A tyrosine on one helix of SirA, the sporulation inhibitor of replication protein from Bacillaceae, offers a binder both an aromatic ring and a hydroxyl group. It belongs to a largely helical site where hydrophobic side chains mix with glutamates and other polar residues.

The target sequence is: MKFYRLYWIENEIADYFYGRERSFFNLFRESGSADGPLREVIKSQINYITRCIPFLPFNRAISQALASKREFKQSENQFHIESSCGQNTAKIRLLDRYIEVELQGHSSDWDAYIFEVLRKLDGRLFAIDIENEQFGWLKPIKVRKFI

The starting minibinder, 71 residues long, is: QLTDEELVRAAREQAEALLGLVSSRSSVSDDDVDELRSRFDEVLSNIKSPRVKQFLLYQVYREFVDARRRQ

Here is the predicted structure of the unmutated complex.
């Protein structure tokens, strides 16, 4: 079982802090453990540097990306997807500030397929895996080398 | 959504909240608090974007706290 959160980062912030992506990871990880006045600061920081997940457009984009040959079930804010063999599953849940992704199974091809579906969304999505301390952009942020 | 003036005010309020968290620790000297305040004042004065200001204040705070943990 693998768990990810995807945050939609404000364009200005993504550009300004290019190369400092661990700063995003540290903030998002600390949001789960902070208490007292620090918790309020961190909540405000997340609200200032991220965008609200736009449910209708993102829901439509995920549905369209899955429409080809995969079976899925959709409830109000959640997609449940299974591989044809039933050995691999995914849950994608759209929340106000982030997307939750649960992946179950043993196939790296399955994980890659689910992330390709998610890449149909905005390219400023920043994925974190707190348990394994991994993070990255769903799509590379282009940086011009000779400016 | 907040205006640029409201965001600047919020950034100043955040700086004071972070200073309060640091100054309440018995292991932090008045000189240390003054140093952090000076760094916050530089961010508030020199950075034009309100969103960038706020995230930089938090980053400066984290660097300050982490440096003291290593000592």

All structures and binding outcomes here are computed predictions, with no measurements behind them. The tyrosine is target Y48, and the binder approaches its site with helices 1 and 3. Every change is made to the binder, starting from the best design so far, called the parent.

## A10S and Q54N

Binder A10 in helix 1 only grazes target Y48, while Q54 in helix 3 rests against it and makes a backbone hydrogen bond to target Q45. What happens with A10S and Q54N together?

Predicted binding is improved, and both changes carry forward. S10 lies against Y48 and hydrogen-bonds to it, and N54 keeps the glutamine's contacts, although binder Q14 loses target V41 and Q45. The new hydroxyl may explain the gain, but neither change is tested alone.

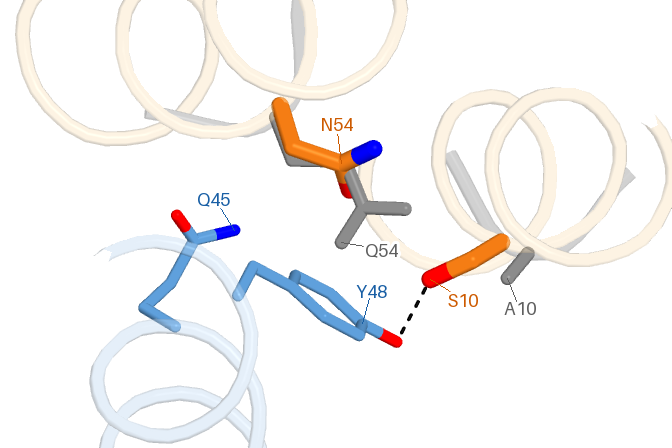
A10S and Q54N beside target Q45 and Y48, with old side chains gray, new ones orange and target residues blue. In every panel, a dashed line is a polar contact in that particular model; a bond that most other predictions lack is treated as absent in the text.

## L21V and Y58H

Binder L21 in helix 1 touches target P37 and L38. In helix 3, Y58 lies against target L27, I42 and Q45 and hydrogen-bonds to E30. How do L21V and Y58H fare?

The design scores far below the parent. V21 keeps its partners, and H58 retains the hydrogen bond but loses I42. Binder V52 and L56 also lose target E12 and Y16, respectively. The smaller, more polar ring may fill the space poorly, though this pair cannot assign the blame.

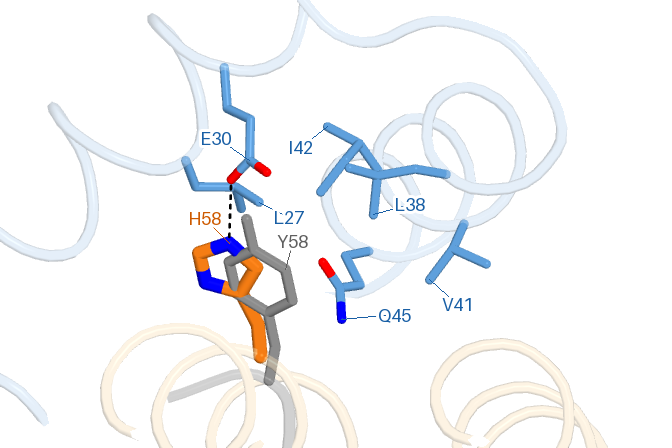
Y58H among target L27, E30, L38, V41, I42 and Q45.

## Y61N

Binder Y61, in helix 3, leans on target L38. What does Y61N do?

Predicted affinity is much lower. N61 has no stable partner on the target, and binder L2 and L7 lose their packing with target Y48, as S10 loses its hydrogen bond. New contacts from binder R51 and N54 do not compensate. Removing the ring may shift how the whole binder sits.

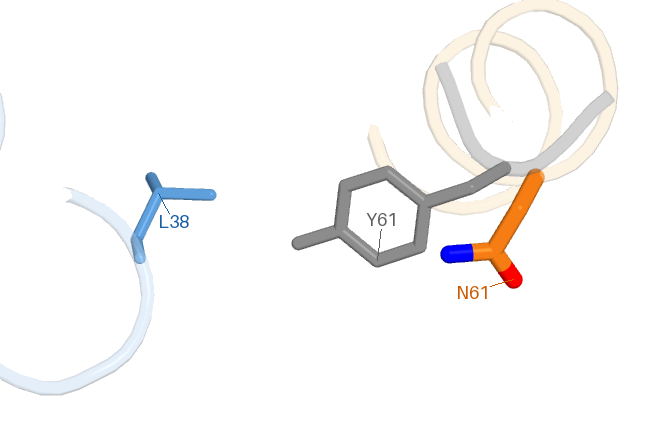
Y61N beside target L38.

## L21V

What if L21V comes alone, shortening the binder leucine that meets target P37 and L38?

Predicted binding is essentially unchanged, and the parent stays. Valine only brushes those residues, while binder Q14 regains target V41 and Q45, and binder Q59 meets target F17. This suggests that the earlier pair suffers from Y58H, alone or in combination.

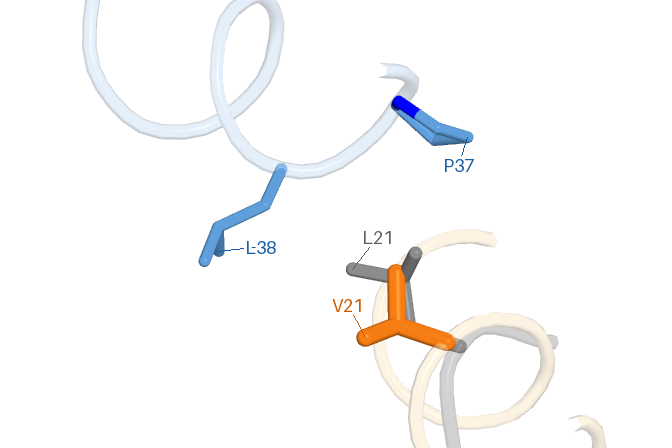
L21V beside target P37 and L38.

## Y58T

Y58T puts a hydroxyl on a much shorter side chain. How does it compare with the tyrosine that reaches target L27, E30, I42 and Q45?

It is computed to be strongly unfavorable. The binder cannot be placed reliably, so new contacts cannot be read. Together with the histidine design, this suggests that the position needs tyrosine's size and reach.

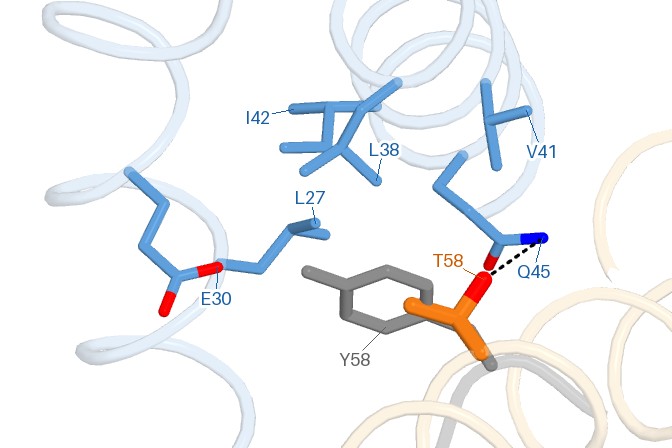
Y58T with target L27, E30, L38, V41, I42 and Q45.

## R51K

Binder R51 in helix 3 forms a salt bridge with target E10, touches I13 and hydrogen-bonds to the backbone of Y48. What follows from R51K, which keeps the charge?

Predicted binding is reduced. Lysine preserves the salt bridge and the I13 contact but loses the backbone bond, and binder L56 and Y58 each lose some packing. Arginine's longer, branched end probably links partners that lysine cannot span.

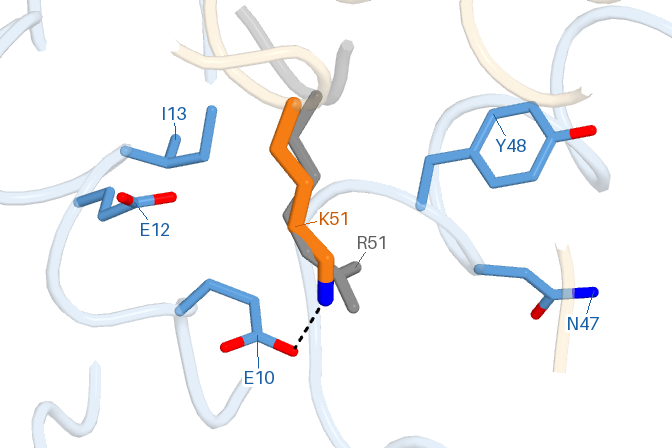
R51K near target E10, E12, I13, N47 and Y48.

## L56I

In helix 3, binder L56 sits against the rings of target Y16 and F17. Does moving its branch point with L56I matter?

The design scores level with the parent and is not kept. Isoleucine touches the same rings, so either hydrophobic shape seems to serve.

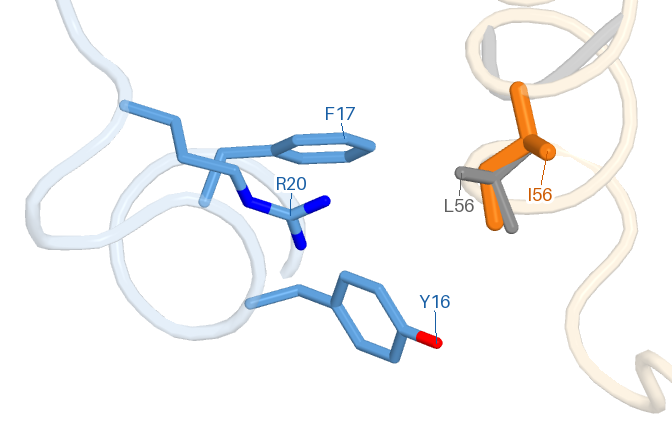
L56I beside target Y16, F17 and R20.

## L56W

And what if L56W replaces that leucine, next to target Y16 and F17, with a large aromatic group?

Predicted affinity hardly moves, so leucine stays. Tryptophan keeps F17 and trades Y16 for target R20. Meanwhile, binder R51 gains packing with target Y48, and binder F55 loses target L27. The position appears to accept bulk without rewarding it.

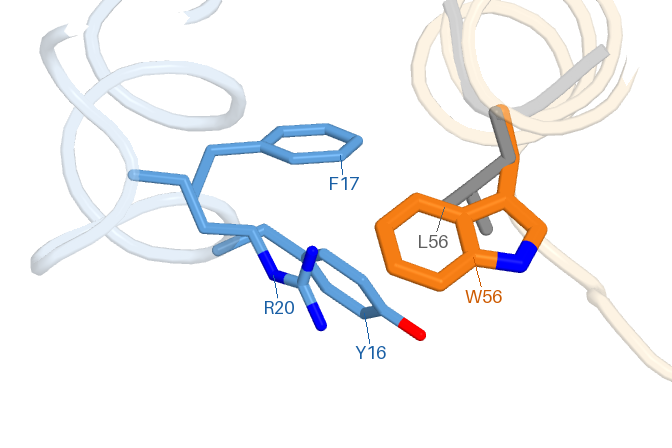
L56W beside target Y16, F17 and R20.

## A17T

Binder A17, in helix 1, lies just within reach of target V41. What is the effect of A17T?

The change is predicted to stabilize the complex and joins the parent. Threonine settles against target P37 and V41, probably using its extra bulk to cover this hydrophobic patch. Binder Q14 recovers target V41 and Q45, and binder I47 meets target Y16, while binder L18, L21 and V52 give up some packing. The benefit may therefore include a wider adjustment.

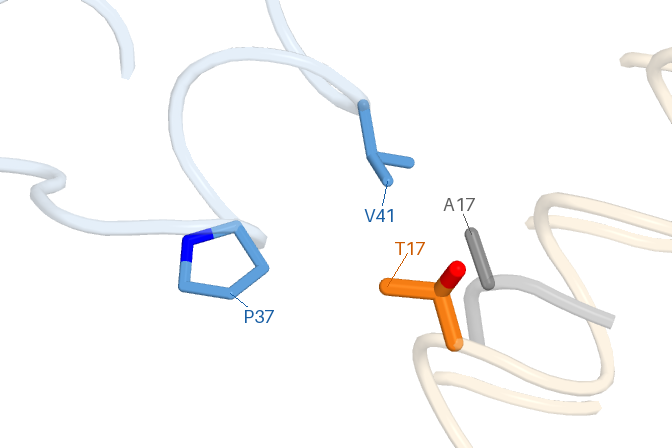
A17T beside target P37 and V41.

## Q14P

Binder Q14 in helix 1 now touches target V41 and hydrogen-bonds to Q45. How does the complex respond to Q14P?

Predicted binding is sharply reduced. Proline keeps V41 but loses the hydrogen bond, and other contacts are both gained and lost. Because proline lacks the backbone NH that a helix uses, distortion of helix 1 is a likely cause.

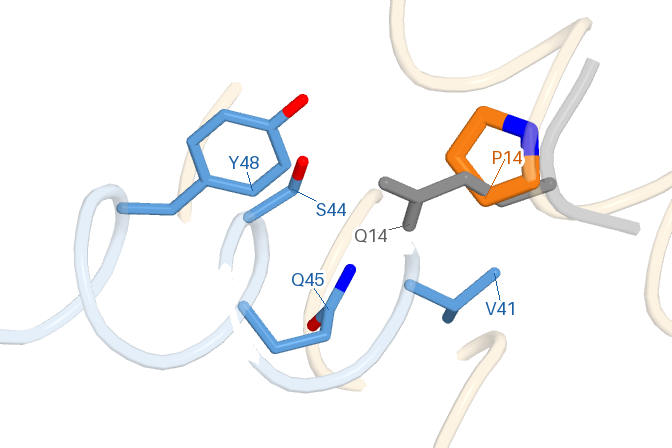
Q14P near target V41, S44, Q45 and Y48.

## Q14N

What about Q14N, which shortens the amide side chain reaching target V41 and Q45?

It is computed to be roughly neutral, and glutamine is retained. Asparagine still touches V41 and hydrogen-bonds to target S44 instead. The Q45 bond thus seems replaceable, which supports a backbone explanation for proline.

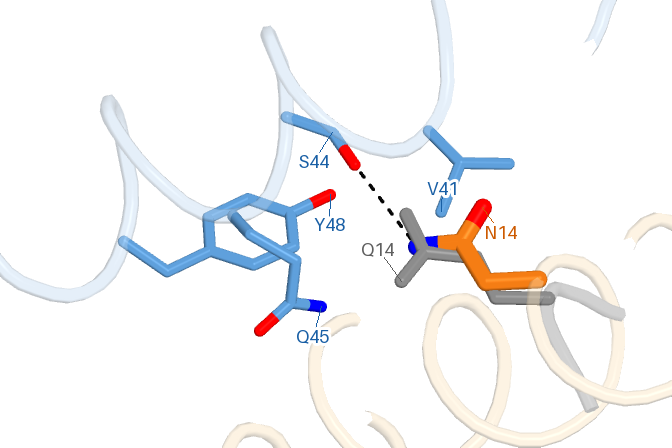
Q14N near target V41, S44, Q45 and Y48.

## R51I and F55E

Binder R51 engages target E10, E12, I13 and the Y48 backbone. A turn along helix 3, F55 nestles among target F17, S23, F24, L27 and I49. What do R51I and F55E do together?

They are predicted to destabilize the complex severely, and no trustworthy bound arrangement emerges. Isoleucine cannot form the salt bridge, and glutamate would bring a charge into a mostly hydrophobic pocket. Either could be costly, and their shares cannot be separated.

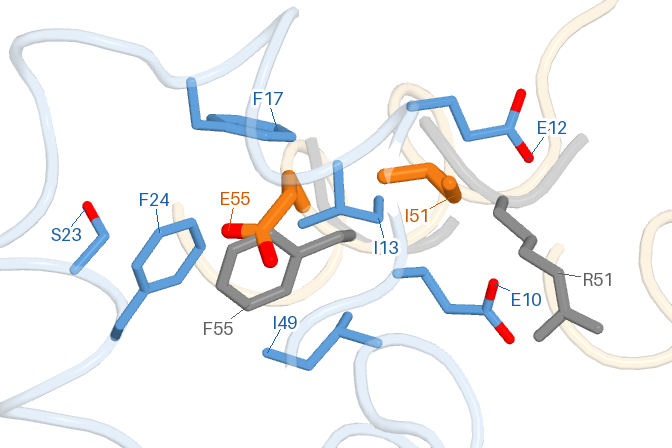
R51I and F55E laid onto the parent's pose, with target E10, E12, I13, F17, S23, F24 and I49.

## R51P

With binder F55 left in place, what comes of R51P at the arginine that links target E10 and the Y48 backbone?

This design scores below the parent. Proline only skims target E12, I13 and Y48, and binder R62 loses target L38. As with lysine, the loss of arginine's polar bonding is a plausible reason.

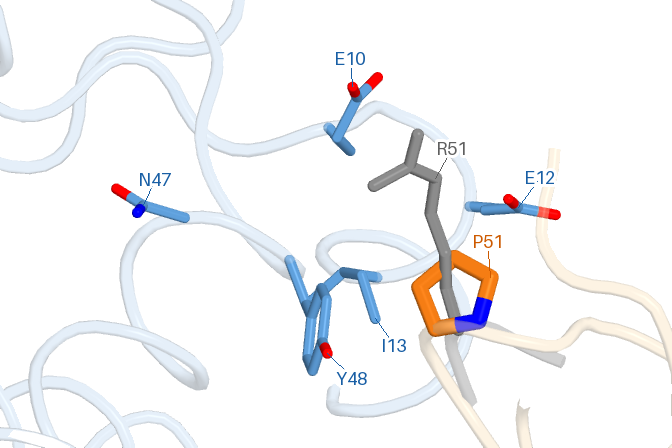
R51P near target E10, E12, I13, N47 and Y48.

## L2Y

Binder L2, in the loop before helix 1, contacts target Y48. Where does L2Y take the design?

Predicted affinity is higher, making this the new parent. Y2 lies against target N47 as well as Y48, and binder V52 picks up target F17. The ring probably fits this surface more fully than leucine does.

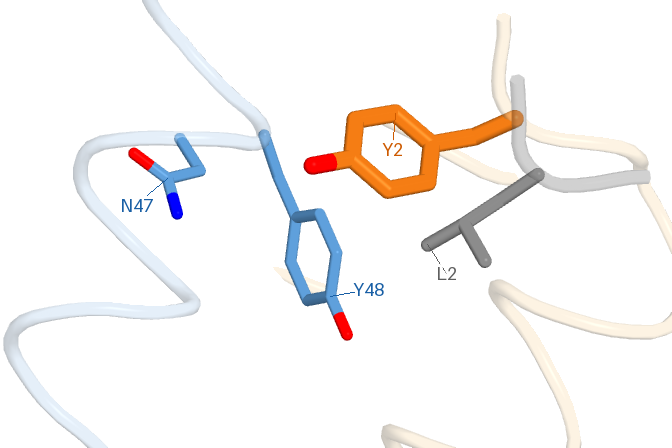
L2Y beside target N47 and Y48.

## F64L

Binder F64 in helix 3 makes no lasting contact with the target. Does F64L make a difference?

The change is computed to be highly unfavorable. Leucine makes no lasting contact either, and the only loss is between binder F55 and target L27. The contacts do not explain so large an effect, though F64 may support the binder's own fold.

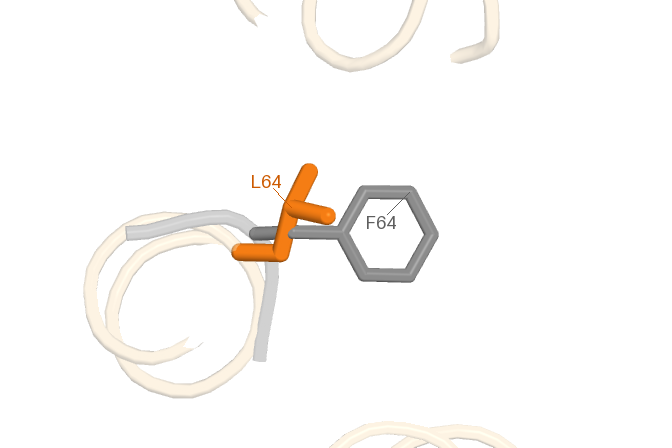
F64L, with no target residue close enough to draw.

## Q14N and Q59N

Binder Q14 meets target V41 and Q45, while Q59 in helix 3 now only brushes target F17 and S23. What results from shortening both with Q14N and Q59N?

Predicted binding is about the same, so the parent stands. N14 keeps V41 and again bonds to target S44, and N59 remains marginal. Binder V52 and R62 lose some packing, apparently at little net cost.

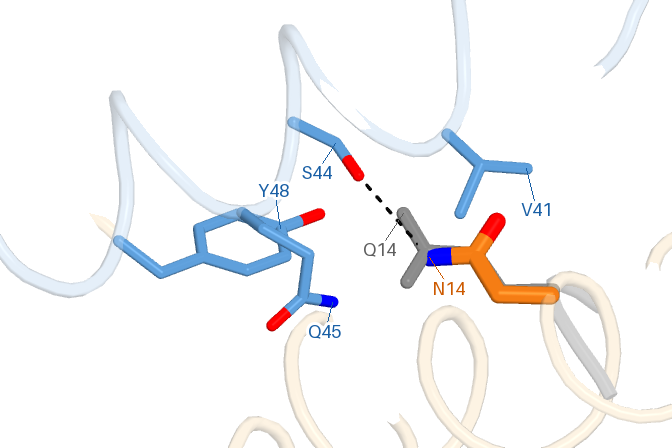
Q14N near target V41, S44, Q45 and Y48.

## Y2W

Binder Y2 covers target N47 and Y48. How does the larger ring of Y2W compare?

Predicted affinity is lower, and tyrosine stays. Tryptophan keeps Y48 but loses N47, and binder R51 no longer lies against Y48. Across leucine, tyrosine and tryptophan, fit appears to matter more than size.

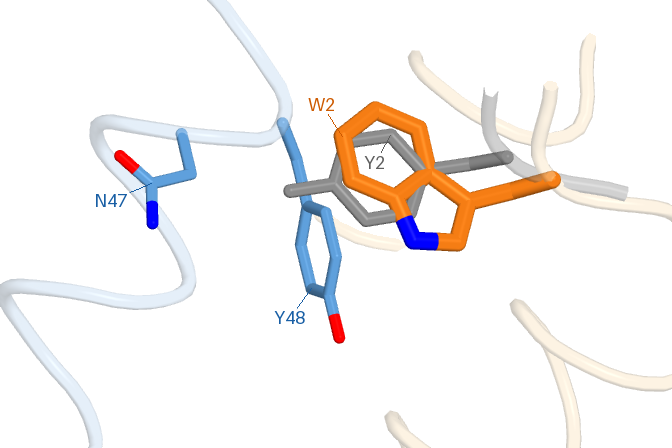
Y2W beside target N47 and Y48.

## What SirA wants from a binder

The best design carries L2Y, A10S, A17T and Q54N. It scores far above the start, and its interface is predicted with confidence.

Its sequence is: QYTDEELVRSAREQAETLLGLVSSRSSVSDDDVDELRSRFDEVLSNIKSPRVKNFLLYQVYREFVDARRRQ

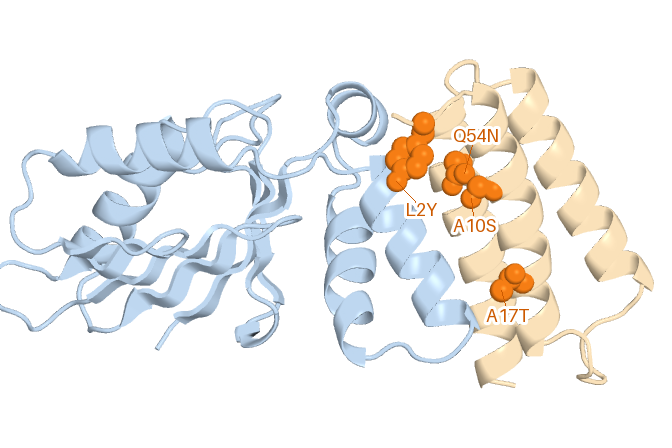
The final complex, with the target pale blue, the binder pale orange and side chains that differ from the start as orange spheres.

The predictions favor large aromatic residues along binder helix 3: phenylalanine at 55 in the pocket formed by target F17, F24, L27 and I49, and tyrosine at 58 against target L27, V41 and Q45. Arginine at binder 51 joins target E10 to the Y48 backbone, and binder R62, which is never varied, pairs with target E30.

Around target Y48, they favor tyrosine at binder 2 and the combination of serine at 10 with asparagine at 54. Threonine at binder 17 suits target P37 and V41. There is more freedom at binder 14, which accepts either amide, at 21, which accepts valine, and at 56, which accepts several hydrophobic shapes.

The predictions argue against proline at binder 14, lysine or proline at 51, smaller polar residues at 58 or 61, and tryptophan at 2. A charge at 55 is probably also best avoided, although it is tested only in a pair. They also favor keeping binder F64, even though it has no steady contact with the target.